The starting design is an antibody Fv that sits against a bacterial cold-shock protein, with VH mainly facing an arginine-rich loop and VL reaching a neighbouring patch of aromatic and charged residues. Structures and effects on binding described here are all computed, not measured.

Target: MAVGIVKWFNDEKGWGFIKQEAGPDVFVHYSQISGDGRRRLIENETVEFEIKEGPKGLQAINVVRGEAS

Starting design: VH: EVQLQQFGAELVKPGASVKISCKASGYTFTSYGMDWVKQSHGKSLEWIGDIDPRDSYIVYNQKFKGKATLTVDKSSSTAYMELRSLTSEDTAIYYCARNIDFTLDHWGQGTSVTVSS VL: DIVMTQSPSSLSVSAGEKVTMSCKSSQSLFDIFDGKNQLAWYQQKPGQPPKLLISGASTRESGVPDRFTGSGSGTDFTLTISSVQAEDLAVYYCQNALELPLTFGAGTKLELK

Folding the sequences together gives this model.
């Protein structure tokens, strides 16, 4: 499990990037965000996730939004 | 059971504004996007925009920026759309619809807006 | 914006016949990150709002009869009704579900002879 901060998320396309404390930025697609309903991430939000190799490099899976603050 | 309740008709004058409502029930209002869609007689469906009730973040179809304003009232689980500076081109049926993964899985019955002098 | 083109504009058929209608998008709707073609089909009966029939090009929504089949990939998609029933009289719309703005085809009207 990794922890990171949402770098940016494009609401029109449903994907973005997560910034890790150490290591490369990790791509996130809305389909990997846990929970029912609208799957959207907000810049600077803390997330927990797993990393796998995806079609264009590292991709986050099982993304869980953390509590802000 | 998911329900989106709209009222059926508004008759308004050119140049005026109208605010129409969509009351949601049967699901957690803040968990889904609320979209608005215009259907003119003899024309296809036009997507107006999406509002996220959690934080009121909105994406508008560029065609409707300045025409439509989307808001929500979380306490009453109600979405609103205001149309300003009405003309005959705004005469249409306006649907609210629940957004999940870029699809509209539940629709209101529509509000018919007629703009006439 | 992704342009959605439907054909034919109308179909007139007898009950029990098989019908096929086409939807073409101006760019691929294939989402490499979830492996799905992000195309939706809606049914709008007279005097009613649209109803979601199919998502992901081929996934029927709950309660949609087996006679409705969505197929296709990339830019070319098809809705097939294997044996038309009287209650299937409607206008059918396809929708880009890949990105905003959501865009719809002009519809295919299905009528019974």

Numbering is sequential along each chain. Binder residues are marked VH or VL, and unmarked residues are the target's. VH Asp50, Asp52, Asp55 and Asp101 form salt bridges across Arg38, Arg39 and Arg40. VH Phe102 rests against Glu12, Gly14 and Tyr30, while VL Phe33 lies across Phe27, His29, Pro55 and Lys56. Each mutant is made from, and compared with, the best design so far, called the template.

What happens when VH Tyr32Gln and VH Gly33Arg are made together in CDR-H1?

Prediction: The mutant is expected to be a weaker binder. VH Gln32 trades the ring's contact with Gly37 for a hydrogen bond to the Asp36 backbone. VH Arg33 bridges to Asp11 but brings positive charge close to Arg38, which the glycine only grazed, and to Arg40. Repulsion may contribute, though neither edit is tested alone.

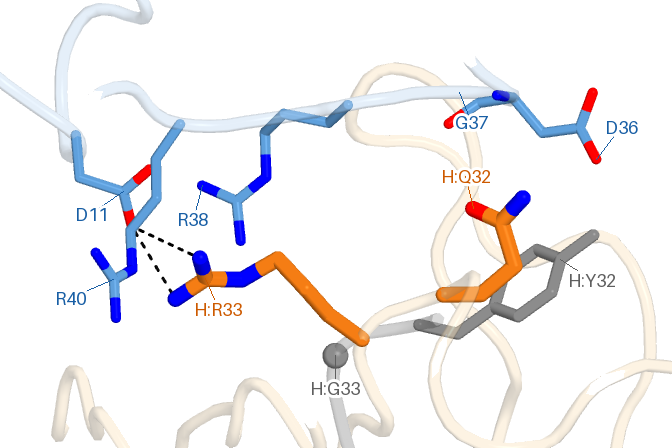
VH Gly33Arg and Tyr32Gln near Asp11, Asp36, Arg38 and Arg40, with old side chains gray, new ones orange and target residues blue. These views use one predicted model apiece and draw its polar contacts as dashes; the text goes by what most predictions agree on, which may be fewer bonds.

How does CDR-H3 respond to VH Asp101Gly with VH Phe102Tyr?

Prediction: Affinity is expected to fall sharply, and the mutant cannot be placed reliably on the target. Glycine gives up the side chain that touched Tyr30 and paired with Arg39. Tyrosine adds a hydroxyl to the ring beside Glu12, Gly14 and Tyr30, where there may be little room. Either could be responsible.

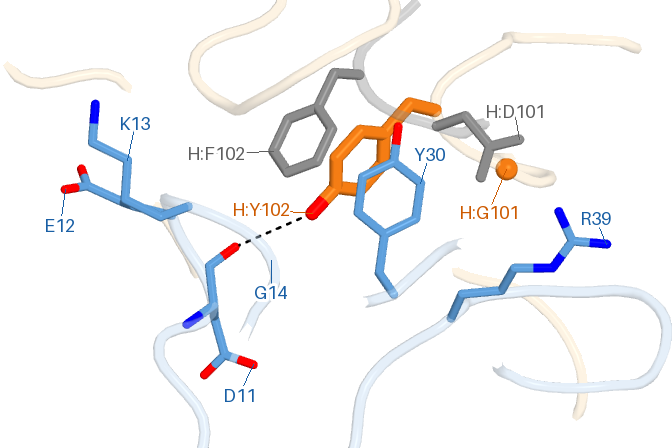
VH Phe102Tyr and Asp101Gly beside Glu12, Gly14, Tyr30 and Arg39.

What about VH Phe102Glu combined with VL Phe33Trp?

Prediction: A much weaker binder is expected, again without a dependable binding orientation. VH Glu102 would put an acid beside Glu12 in place of a nonpolar ring. VL Trp33 would need more space among Phe27, His29, Pro55 and Lys56. Both are plausible causes.

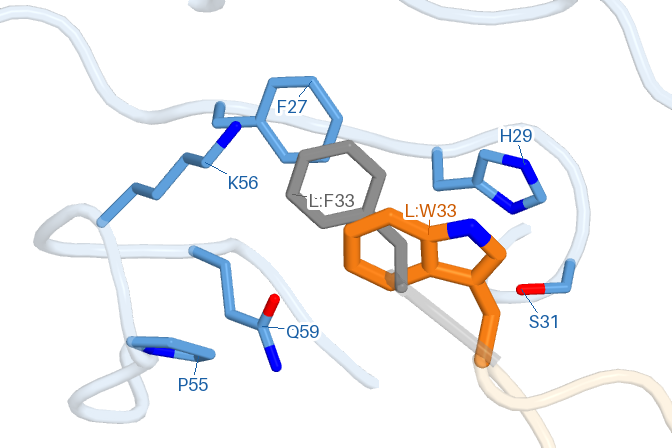
VL Phe33Trp with Phe27, His29, Pro55 and Lys56.

What does VL Asp34Asn do in CDR-L1?

Prediction: Affinity is expected to stay about the same, so the template is kept. The amide touches His29 as the acid did, suggesting that this contact does not need a charge.

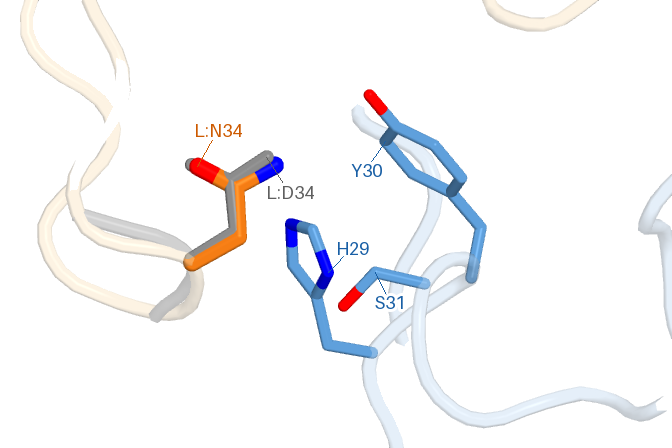
VL Asp34Asn near His29, Tyr30 and Ser31.

And VL Ile32Ser, in the same loop?

Prediction: Little change in affinity is expected. The isoleucine leaned on Pro55, whereas the small, polar serine makes no lasting contact. VL Phe33 also loses Pro55, so touching this proline appears to contribute little.

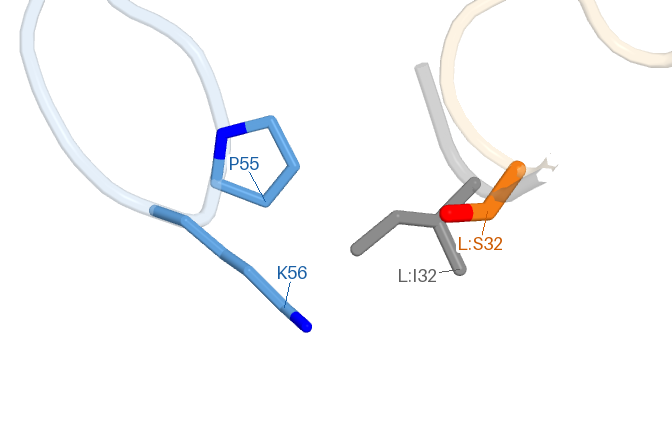
VL Ile32Ser near Pro55 and Lys56.

How does VH Asp55Trp fare in CDR-H2?

Prediction: This edit is expected to reduce affinity. The large ring reaches Ile42 and Arg65, but the salt bridge to Arg40 disappears, and VH Asp52 loses its hold on Arg38. The added surface apparently cannot make up for those charge pairs.

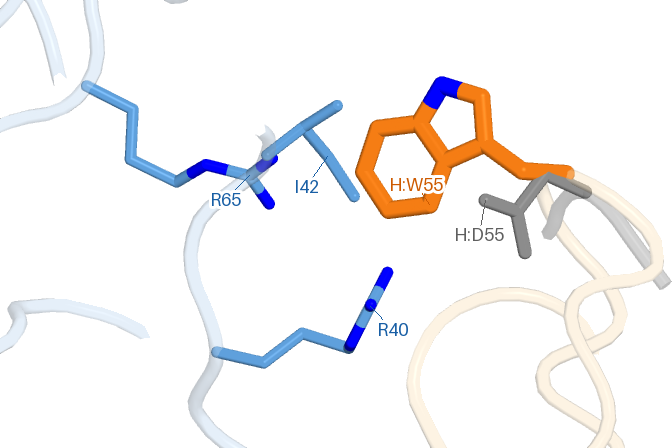
VH Asp55Trp among Arg40, Ile42 and Arg65.

What follows from VH Asp50Ile plus VH Asp52Pro?

Prediction: The mutant is expected to be a far weaker binder, and its position on the target is uncertain. Both aspartates paired with Arg38, and VH Asp52 also with Arg40. Nonpolar replacements cannot balance those charges, and proline may distort the loop.

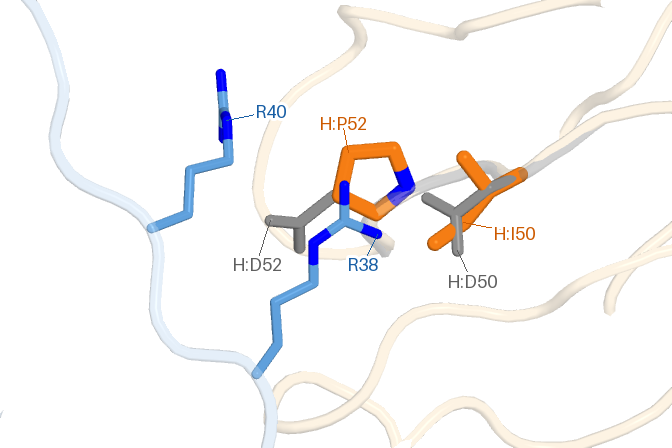
VH Asp52Pro and Asp50Ile, overlaid on the template's pose, with Arg38 and Arg40.

What is the effect of VH Asp55Glu with VL Asp31Ser?

Prediction: The pair is expected to reduce affinity. VH Glu55 keeps the charge but loses the Arg40 bridge, suggesting that side-chain length matters. VL Ser31 merely brushes His29, where the aspartate made a hydrogen bond, and VL Phe33 slips off Pro55 and Lys56. The loss could come from either chain.

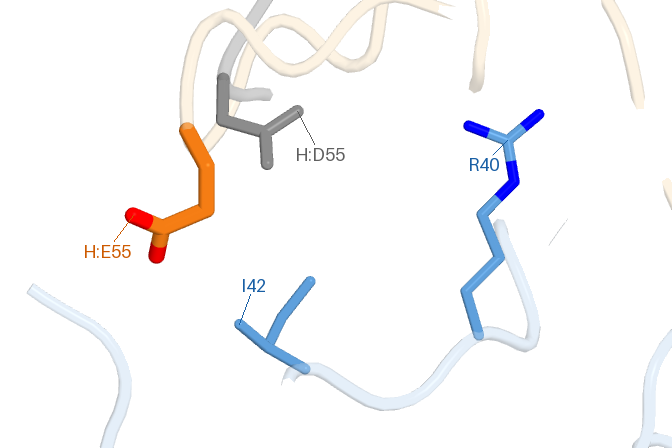
VH Asp55Glu near Arg40 and Ile42.

Where does VL Ile32Met leave the design?

Prediction: The mutant is expected to bind about as well as the template, which stays. Methionine lies against Pro55 as isoleucine did. Together with the serine result, this points to a tolerant position.

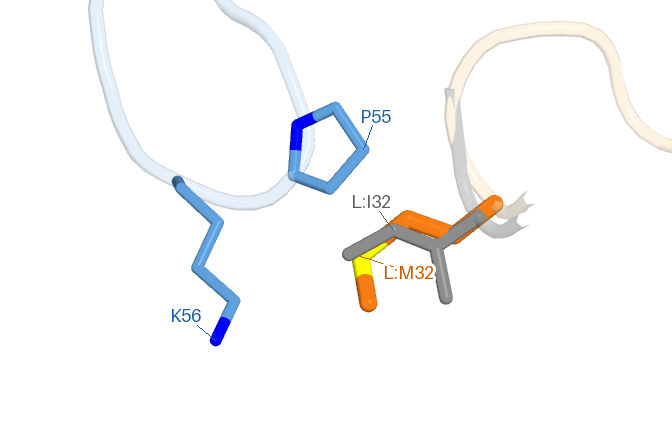
VL Ile32Met beside Pro55 and Lys56.

What comes of pairing VH Asp101Tyr with VL Asp31Thr?

Prediction: A weaker binder is expected. VH Tyr101 keeps Tyr30, touches Ile33 and hydrogen bonds to its backbone, but forfeits the Arg39 bridge. VL Thr31 touches His29 without the hydrogen bond. Elsewhere, VH Arg54 pairs with Glu45, and VL Phe33 shifts from Pro55 and Lys56 to Gln32 and Gln59. These gains seem not to replace what the aspartates supplied.

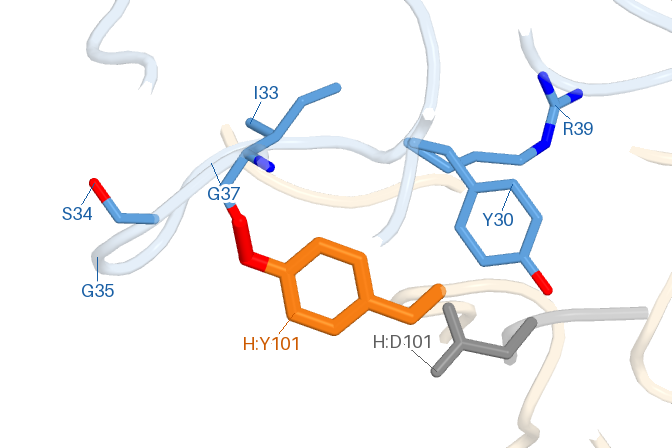
VH Asp101Tyr with Tyr30, Ile33 and Arg39.

How do VL Phe33Val and VL Leu100Ile act together?

Prediction: They are expected to reduce affinity. The shorter VL Val33 retains Phe27 and His29 but no longer reaches Pro55 or Lys56. VL Ile100 preserves both the contact and the backbone hydrogen bond with Glu12, while VH Ile100 loses Gly37. Losing the ring is the likelier cause, though it is not isolated.

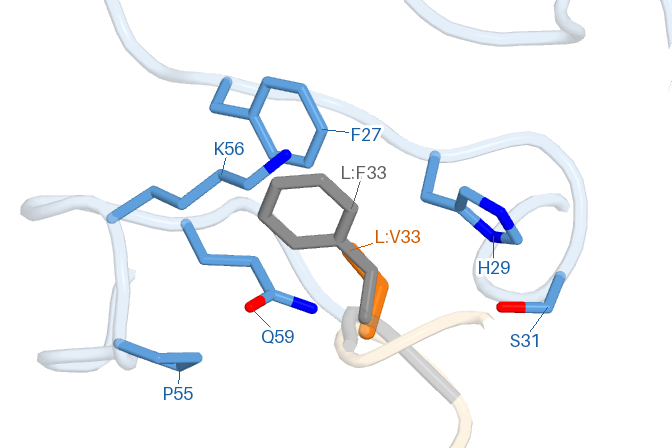
VL Phe33Val with Phe27, His29, Pro55 and Lys56.

What does VH Ser31Gly mean for binding?

Prediction: No appreciable shift in affinity is expected, and the edit is not kept. The hydrogen bond to Arg38 runs from backbone to backbone, so glycine makes it too.

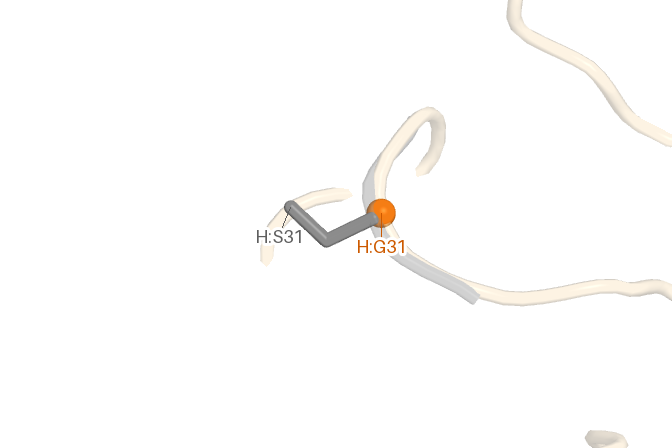
VH Ser31Gly, with no target residue close enough to be drawn.

What happens with VH Asn99Arg in CDR-H3?

Prediction: The mutant is expected to be a much stronger binder and becomes the template. The asparagine had no consistent contact, and the arginine sits near Arg38, a like charge, which does not explain the gain. The benefit may be indirect: VH Asp50 now fits against Arg38, and VH Asp101 gains a backbone hydrogen bond with Gly37.

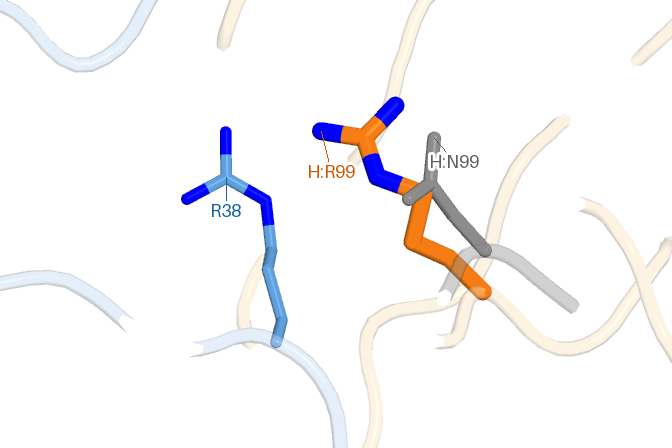
VH Asn99Arg near Arg38.

How does this template take VH Tyr32Ile and VH Asp101Ser?

Prediction: The edits are expected to reduce affinity greatly. VH Ile32 still touches Gly37, and VH Ser101 still touches Tyr30, but the latter loses the Arg39 bridge and the Gly37 hydrogen bond. VL Ile32 also loses a contact with Lys56. The missing aspartate is the more obvious suspect, although the other edit may contribute.

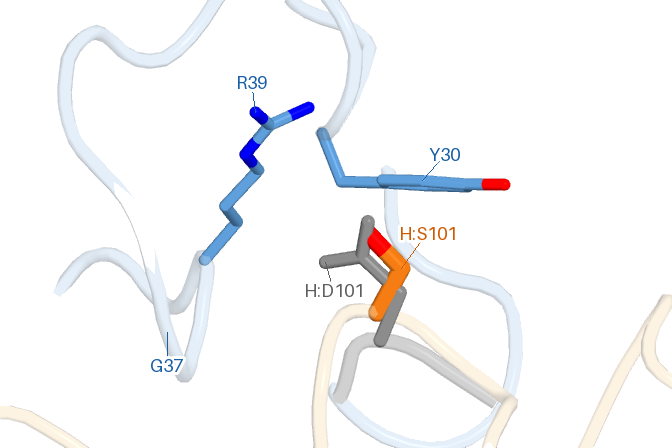
VH Asp101Ser with Tyr30, Gly37 and Arg39.

And VH Asp101Phe alongside VL Leu100Met?

Prediction: This mutant is expected to be a weaker binder. VH Phe101 lies against Tyr30 and Arg39 without the salt bridge or the Gly37 hydrogen bond, and VH Asp50 fits less closely against Arg38. VL Met100 keeps its hold on Glu12 and adds Asp11. Nonpolar contact seems a poor substitute for the charge pair.

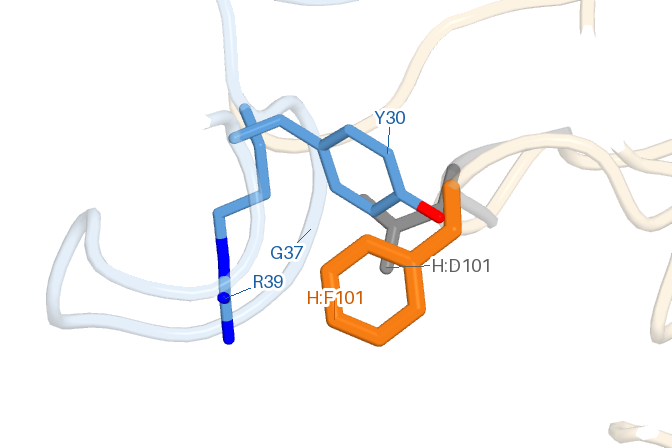
VH Asp101Phe with Tyr30, Gly37 and Arg39.

What results from VH Tyr57Lys with VH Ile100Lys?

Prediction: The pair is expected to enhance affinity, and both edits join the template. VH Lys57 replaces a hydrogen bond to Asp11 with a salt bridge, while staying against the like-charged Arg40. VH Lys100 keeps Gly37 and adds a bridge to Asp36. Elsewhere, VH Arg54 meets Arg65, VH Asp55 meets Ile42 and VH Asp101 bonds to the Arg39 backbone, though VH Asp50 loosens against Arg38. Pairing with the target's acids probably helps, but neither lysine can be credited alone.

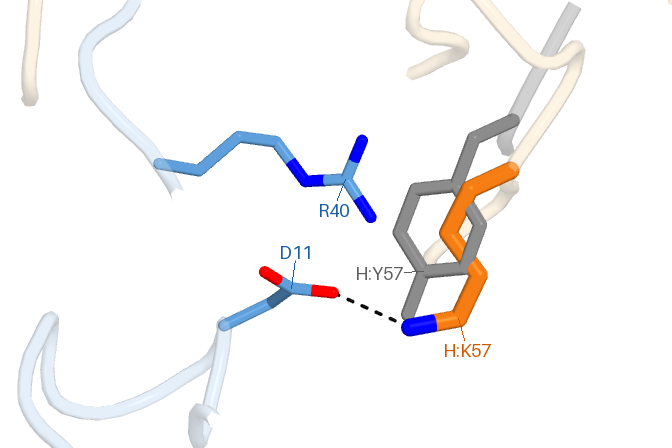
VH Tyr57Lys with Asp11 and Arg40.

What if VH Arg99Asn is combined with VL Glu99Gln?

Prediction: Affinity is expected to be essentially unchanged, so the template stays. VH Asn99 only skims Arg38, which the arginine lay against, and VL Gln99 touches Lys13 without the former salt bridge. VH Tyr32 and Lys100 lose their bonds to Asp36, and VH Arg54 leaves Arg65. In exchange, VH Asp52 bridges to Arg38 and touches Arg40, and VH Asp101 settles against Arg39. These shifts may cancel, and the arginine's earlier benefit seems to depend on its surroundings.

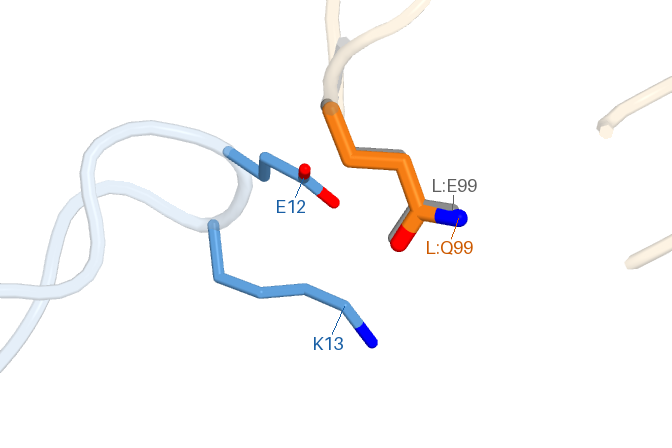
VL Glu99Gln near Glu12 and Lys13.

The best design carries VH Tyr57Lys, Asn99Arg and Ile100Lys, with VL unchanged. It is expected to be a much stronger binder than the start, and its interface is modelled with confidence.

Final design: VH: EVQLQQFGAELVKPGASVKISCKASGYTFTSYGMDWVKQSHGKSLEWIGDIDPRDSKIVYNQKFKGKATLTVDKSSSTAYMELRSLTSEDTAIYYCARRKDFTLDHWGQGTSVTVSS VL: DIVMTQSPSSLSVSAGEKVTMSCKSSQSLFDIFDGKNQLAWYQQKPGQPPKLLISGASTRESGVPDRFTGSGSGTDFTLTISSVQAEDLAVYYCQNALELPLTFGAGTKLELK

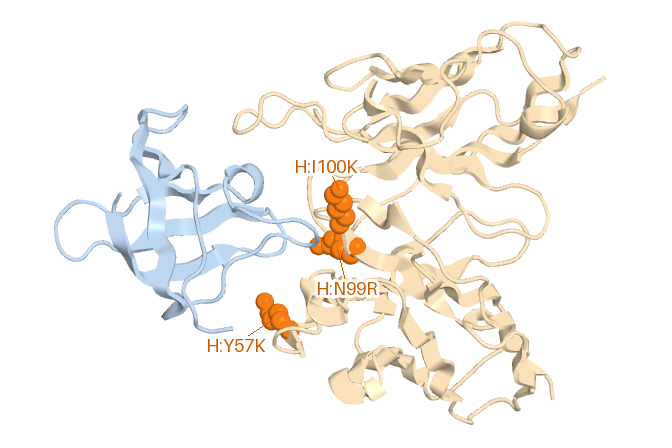
The final complex, with the target pale blue, the binder pale orange and side chains that differ from the start as orange spheres.

Against this target, the predictions favor short acidic side chains facing Arg38, Arg39 and Arg40, supplied by VH Asp50, Asp52, Asp55 and Asp101. Around them, they favor VH Lys57 and Lys100, as a pair, to reach Asp11 and Asp36. VH Arg99 is worth keeping, though its value appears to depend on context. They also favor VH Phe102 by Tyr30, VL Phe33 over Phe27 and His29, and VL Asp31 as a hydrogen-bond partner for His29, although these were changed only in combination. VH Ser31, VL Ile32 and VL Asp34 tolerate the replacements tried. The changes to avoid, on these predictions, are trading the arginine-facing aspartates for bulk, neutrality or extra length, and reshaping the two phenylalanines.